Interviewer: The target is a DUF192 domain-containing protein from Pseudomonadaceae.

Target sequence: MSAPIRPVQVWRGDRLLVELQLFRAFSPWQRARGLLGRPSPGALQGHWLQPCNAVHSWFMGYAIDLLFLDASGRVIKRVVALQPWRMAACRHARSVIELAAGEARRLSIEEGDLCLSAP

Starting minibinder: MEFDAVYTKDGRYFIIYNGIPLLIEDDDDEDDYEGDIEFYEIIEADSPEEALKIFKEFVKKKLNN

This is the structural model for those sequences.
Amino acid sequence: MSAPIRPVQVWRGDRLLVELQLFRAFSPWQRARGLLGRPSPGALQGHWLQPCNAVHSWFMGYAIDLLFLDASGRVIKRVVALQPWRMAACRHARSVIELAAGEARRLSIEEGDLCLSAP
Amino acid sequence: MEFDAVYTKDGRYFIIYNGIPLLIEDDDDEDDYEGDIEFYEIIEADSPEEALKIFKEFVKKKLNN
Repeated sequence: MSAPIRPVQVWRGDRLLVELQLFRAFSPWQRARGLLGRPSPGALQGHWLQPCNAVHSWFMGYAIDLLFLDASGRVIKRVVALQPWRMAACRHARSVIELAAGEARRLSIEEGDLCLSAP
Repeated sequence: MEFDAVYTKDGRYFIIYNGIPLLIEDDDDEDDYEGDIEFYEIIEADSPEEALKIFKEFVKKKLNN
């Protein structure tokens, strides 16, 4: 059972760039088994996978953007439009934010930005 | 335990549990990876080392067919 949607703020230094509405996901396995044919996230929406540092989209029919986060919530790797049947991993990441393909670029989210959610 | 086992088109093996690679063969000190998946299986095993052994046999069979 996934947690409810939570707001997550993206900061660059002292500047708030954007607020996302993220659905927490608990297991890539649950996603792989239950996600065949699921539509991609909407604008400003996405999934937050914790713990996670590798993502695969074996059965998805659409591309997705990825933000790999370290333990403090800092973006250490951005992958734009990961295509179906590919994987991405980041050794030092502790979680991953999944956004609709193109959203990371449209919102100008970059490596080094800080993602924070309310407790 | 169930593991996600991945063999990539560039020849790498990943044994993954709950989104965390527990065993990556042929790690060349690179922190990041992106690549095409060739084979993916769910492997029941008692350890990631056992899962890799089982998965390598699966991959060997697939490559020989």

Designer: Every structure and outcome here is computed, not measured in an experiment.

Interviewer: The first trial is Y40F. Binder Y40 rests against target H56 and W58. What happens without its hydroxyl?

Designer: The mutation is predicted to improve binding and enters the parent sequence. F40 keeps both neighbours and adds target F59, so this aromatic patch probably prefers a less polar ring.

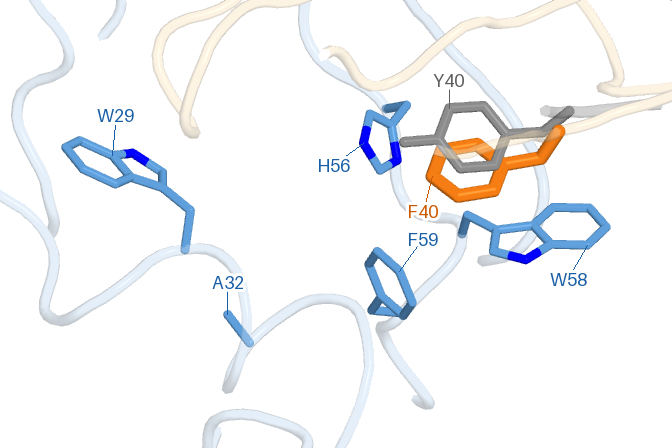
Y40F beside target H56, W58 and F59, with the old side chain gray, the new one orange and target residues blue. In every panel, a dashed line is a polar contact in that particular model; the text counts only contacts that most of the models share.

Interviewer: What about P21L? That binder proline sits in a strand, against target A54.

Designer: It is predicted to boost binding greatly, and it carries forward. L21 makes a backbone hydrogen bond to target N53, while binder I16 now meets target A54. Replacing proline frees a backbone NH, which may help the strand settle against the target.

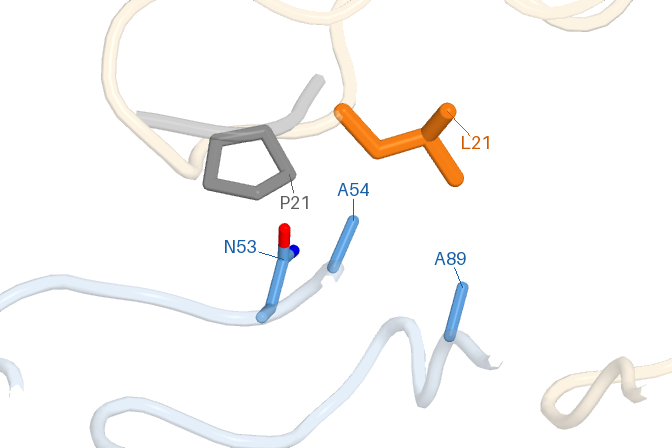
P21L near target N53 and A54, with the old binder laid onto the new pose.

Interviewer: Binder D32 lies against target K77. How does D32H fare?

Designer: Predicted binding is essentially unchanged, so the parent sequence stays. Histidine still touches target K77 and also reaches C90, suggesting the negative charge here is dispensable.

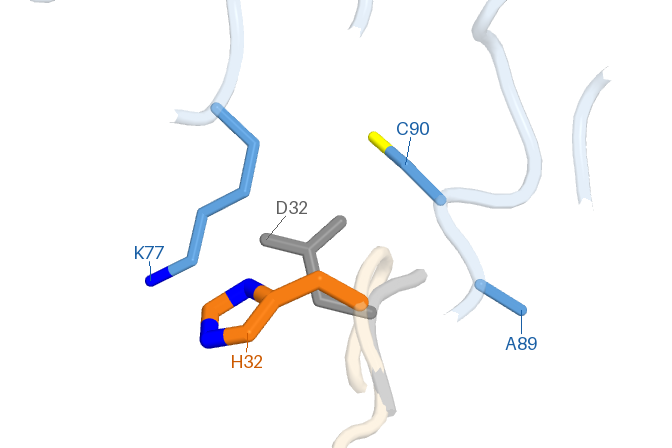
D32H beside target K77, A89 and C90.

Interviewer: And F14L+E34L? Binder F14 contacts target M87, while binder E34 touches target V79 and forms a salt bridge with R86.

Designer: The predicted effect is negative, and neither is kept. L14 still meets target M87, and L34 lies against target R86 and A88 without a salt bridge. The lost charge may matter, but so may the lost ring.

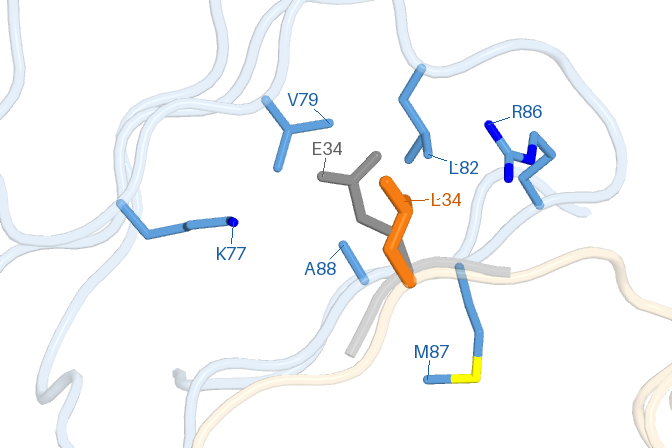
E34L among target V79, R86 and A88.

Interviewer: D31E lengthens a binder loop residue that hydrogen-bonds to target H92 and, backbone to backbone, to R91. Does the length matter?

Designer: It is predicted to be tolerated, with no real gain, so D31 stays. Glutamate makes the same contacts, and the loop apparently accommodates the extra carbon.

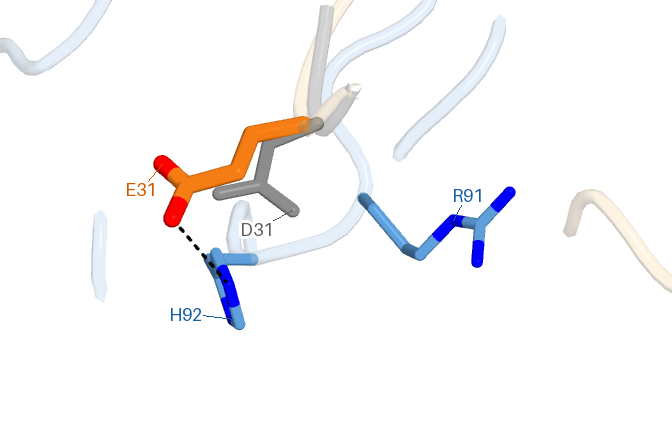
D31E beside target R91 and H92.

Interviewer: Binder F40 touches target H56, W58 and F59. What does F40M do?

Designer: Methionine is predicted to impair binding and is dropped. It keeps target H56 and W58 but loses F59. Taken with the tyrosine result, this suggests the patch wants a side chain that is both aromatic and nonpolar.

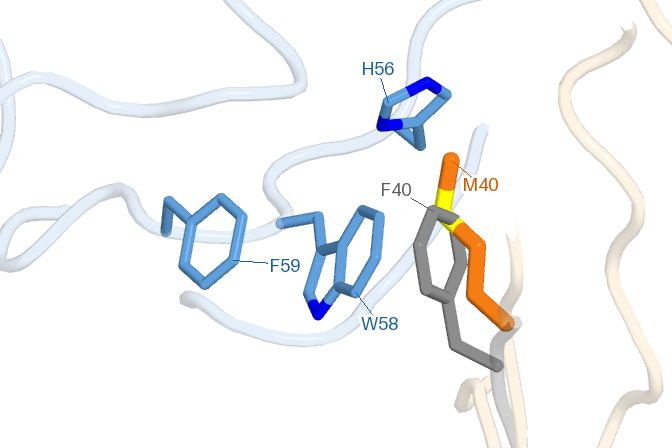
F40M beside target H56, W58 and F59.

Interviewer: What about E34R, where the binder's glutamate touches target V79 and pairs with R86?

Designer: That is predicted to be damaging, so E34 remains. Arginine keeps the target V79 contact but loses the salt bridge, and it probably suffers from placing a positive charge near target R86.

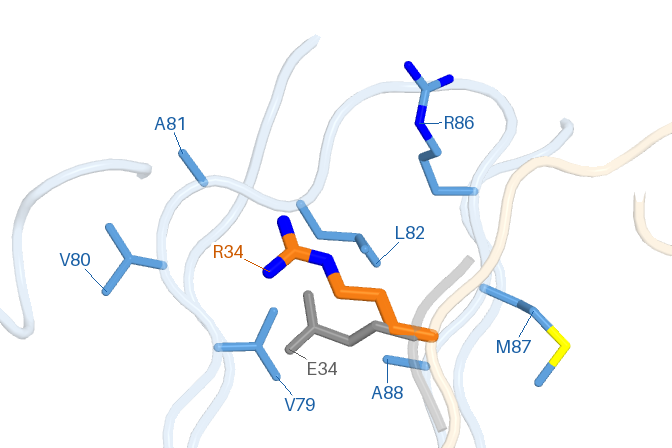
E34R near target V79, L82 and R86.

Interviewer: Next is L21F+I37W. Binder L21 hydrogen-bonds to target N53. Binder I37 nestles among target W58, W85, R86 and M87, pairing backbones with W85.

Designer: Together they are predicted to diminish binding sharply, and both are discarded. F21 keeps its bond and adds contacts with target A89, C90 and R91. W37 loses target R86 and M87, and a different hydrogen bond to W85 replaces the backbone pairing. Tryptophan may be too bulky, though either mutation could be responsible.

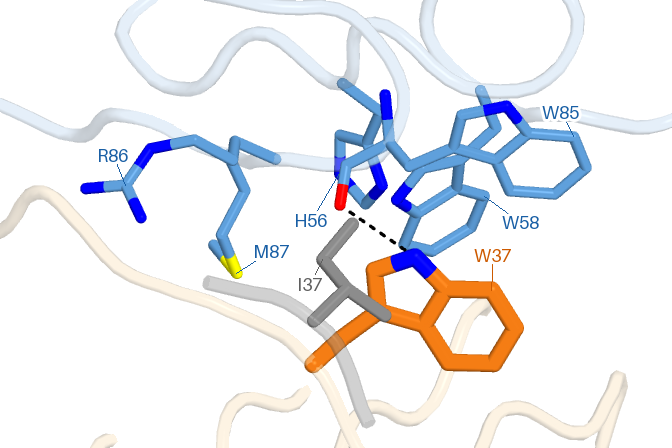
I37W among target W58, W85, R86 and M87.

Interviewer: How about V6I+I24P? Binder V6 sits in a strand against target M87, and binder I24, in a loop, only grazes target R91.

Designer: The pair is predicted to be advantageous and joins the parent sequence. I6 reaches target H56 as well as M87. P24 makes a backbone hydrogen bond to target R91, which also gains a salt bridge from binder D26. Fuller packing or a stiffer loop could explain the gain, and this trial cannot separate them.

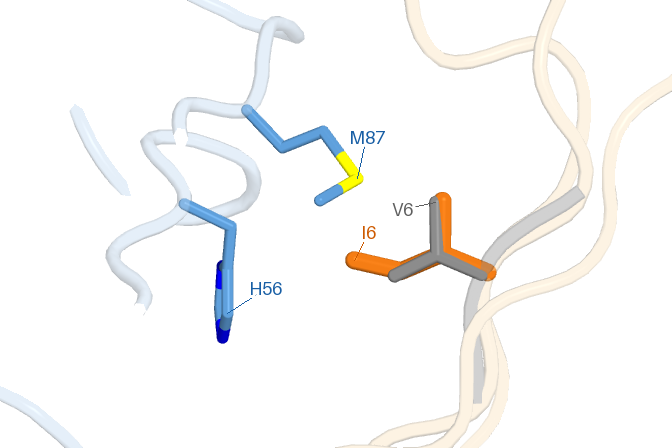
V6I beside target H56 and M87.

Interviewer: And I16E+D31A? Binder I16 rests on target A54, and binder D31 bonds with target R91 and H92.

Designer: The predicted effect is strongly negative, so neither carries forward. E16 still touches target A54, plausibly at the cost of burying a charge. A31 keeps the backbone bond to target R91 but loses H92, and binder D26 loses its salt bridge. Both mutations may contribute.

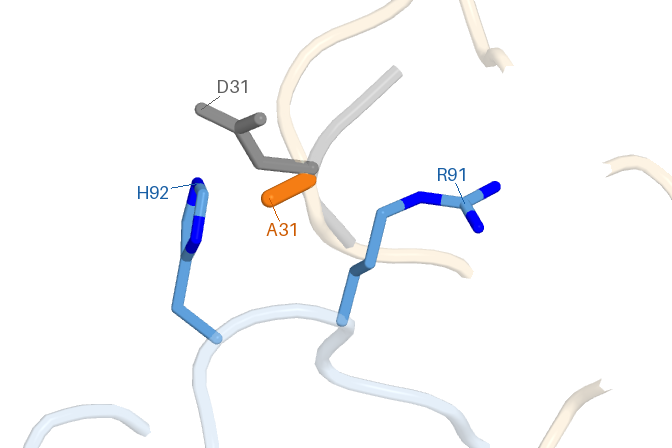
D31A beside target R91 and H92.

Interviewer: Binder E38 makes only glancing contact with target W58. What comes of E38L?

Designer: The predicted effect is neutral, and the parent sequence stands. Leucine hardly reaches target W58 either, so its hydrophobic surface probably finds little to cover.

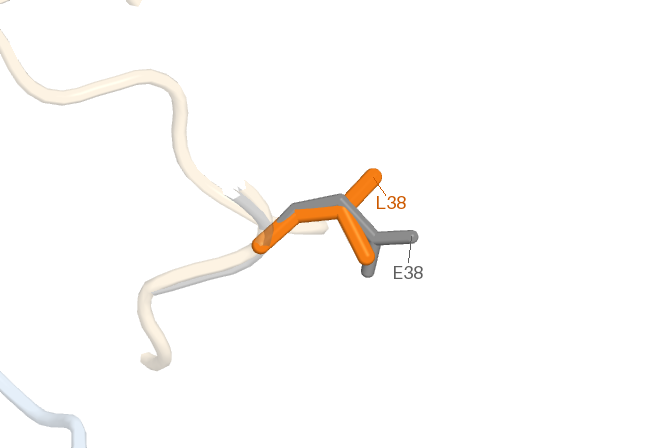
E38L, with no target residue close enough to be drawn.

Interviewer: In D4Y+N18Q, binder D4 starts out hydrogen-bonded to target H56, and binder N18 lies against target P28. What follows?

Designer: The combination is predicted to diminish binding and is set aside. Y4 touches target A32, H56 and W58 but lacks the hydrogen bond. Q18 keeps target P28 and adds a backbone hydrogen bond to R31. The lost bond may outweigh the new contacts, although neither mutation is tested alone.

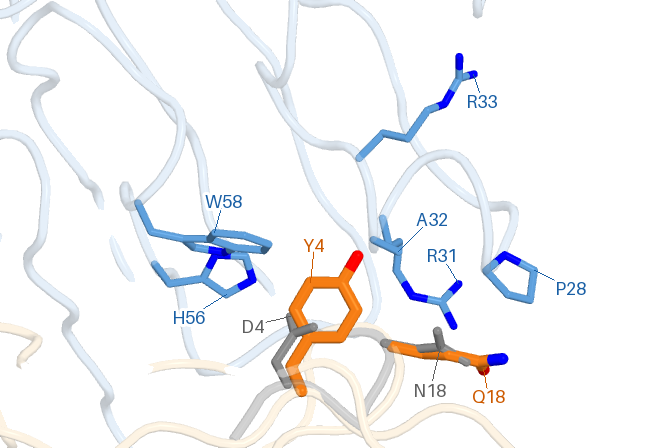
D4Y+N18Q near target P28, R31, A32, H56 and W58.

Interviewer: What about I6F+L21V? Binder I6 contacts target H56 and M87, and binder L21 has its backbone bond to target N53.

Designer: They are predicted to impair binding severely, so I6 and L21 stay. Both new residues keep those partners, but target H56 loses its hydrogen bond with binder D4 and its contact with binder F40. The larger F6 might crowd that area, though valine could also be at fault.

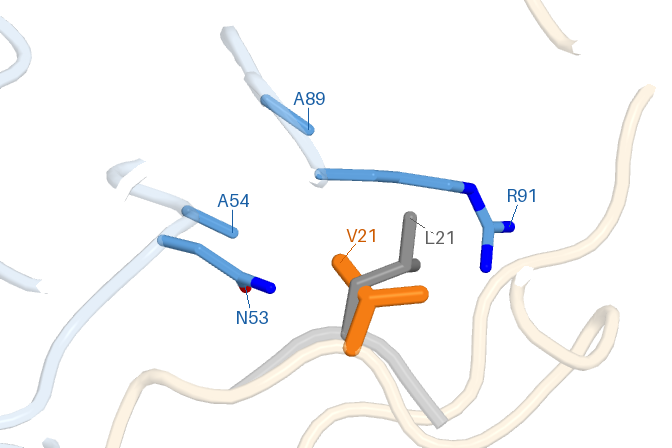
L21V near target N53, A54 and A89.

Interviewer: Now T8L+G19F. Binder T8 just brushes target M87, while binder G19, in a loop, pairs backbones with target N53 and A54.

Designer: This is predicted to be highly damaging and is not kept. The variant cannot be placed reliably on the target, so its contacts are unknown. The loop may need glycine's small size and flexibility, but that is conjecture, and T8L is not ruled out.

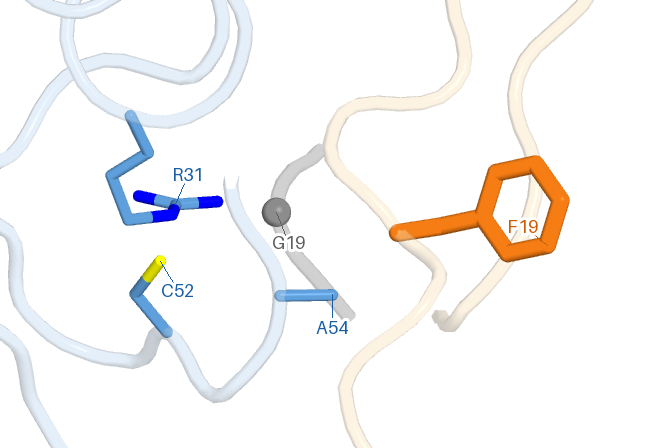
G19F near target R31, C52 and A54, with the variant laid onto the earlier design's pose.

Interviewer: Binder D32 now touches target C90 and forms a salt bridge with K77. How does D32E do?

Designer: Predicted binding stays about level, and D32 is retained. Glutamate reproduces those contacts. As with histidine, the position seems permissive.

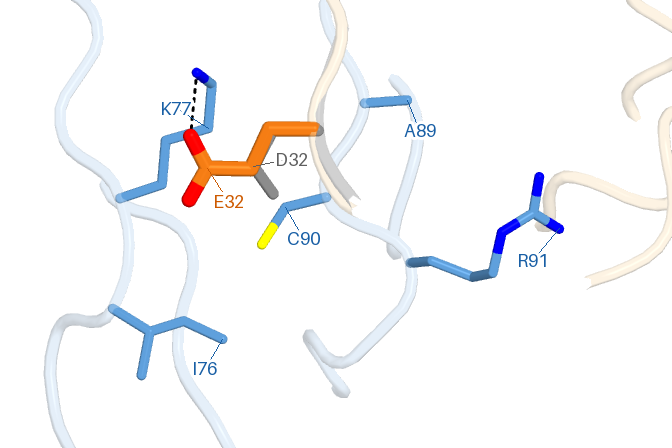
D32E beside target K77 and C90.

Interviewer: And F14Y, where the binder's ring lies against target M87?

Designer: Tyrosine is predicted to be tolerated without benefit, so F14 stays. The ring still meets target M87. Elsewhere, binder Y33 gains a hydrogen bond to target R91 while binder E34 loses its salt bridge with target R86, changes that may offset each other.

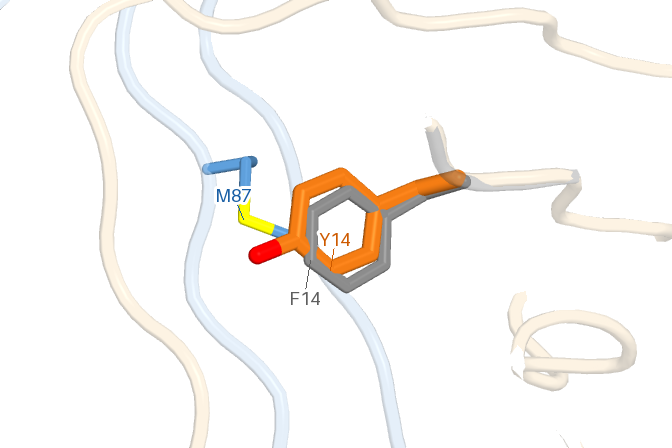
F14Y beside target M87.

Interviewer: Which design comes out best overall?

Designer: The one carrying V6I+P21L+I24P+Y40F, which is predicted to bind far better than the start and has a confidently modelled interface.

Final sequence: MEFDAIYTKDGRYFIIYNGILLLPEDDDDEDDYEGDIEFFEIIEADSPEEALKIFKEFVKKKLNN

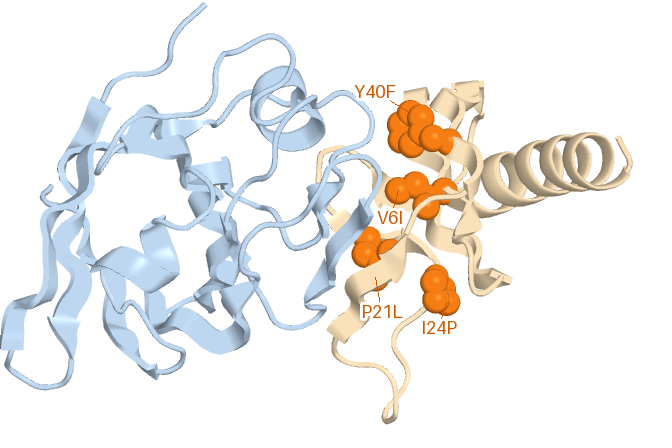
The final complex, with the target pale blue, the binder pale orange and side chains that differ from the start as orange spheres.

Interviewer: What does this target want from a binder?

Designer: The predictions favor a framework of backbone hydrogen bonds. Binder D31, Y33, G35 and I37 pair with target R91, A89, M87 and W85 respectively, while binder G19 and L21 engage the region around target N53. Leucine is much preferred to proline at binder position 21, yet proline fits the loop at 24.

Over target H56, W58, F59 and M87, they favor nonpolar binder side chains: phenylalanine at 40 and, less certainly, isoleucine at 6 and 37. Binder I16 covers target A54. Around these, the favored design has acidic residues, with binder E34 facing target R86, D26 facing target R91 and D4 facing target H56. Binder positions 32 and 38 look more forgiving.

The predictions argue against arginine at binder position 34 and methionine at 40. More tentatively, because the mutations come in pairs, they discourage a charge at 16, alanine at 31, and bulky aromatics at 4, 6, 19, 21 or 37, even where these add contacts.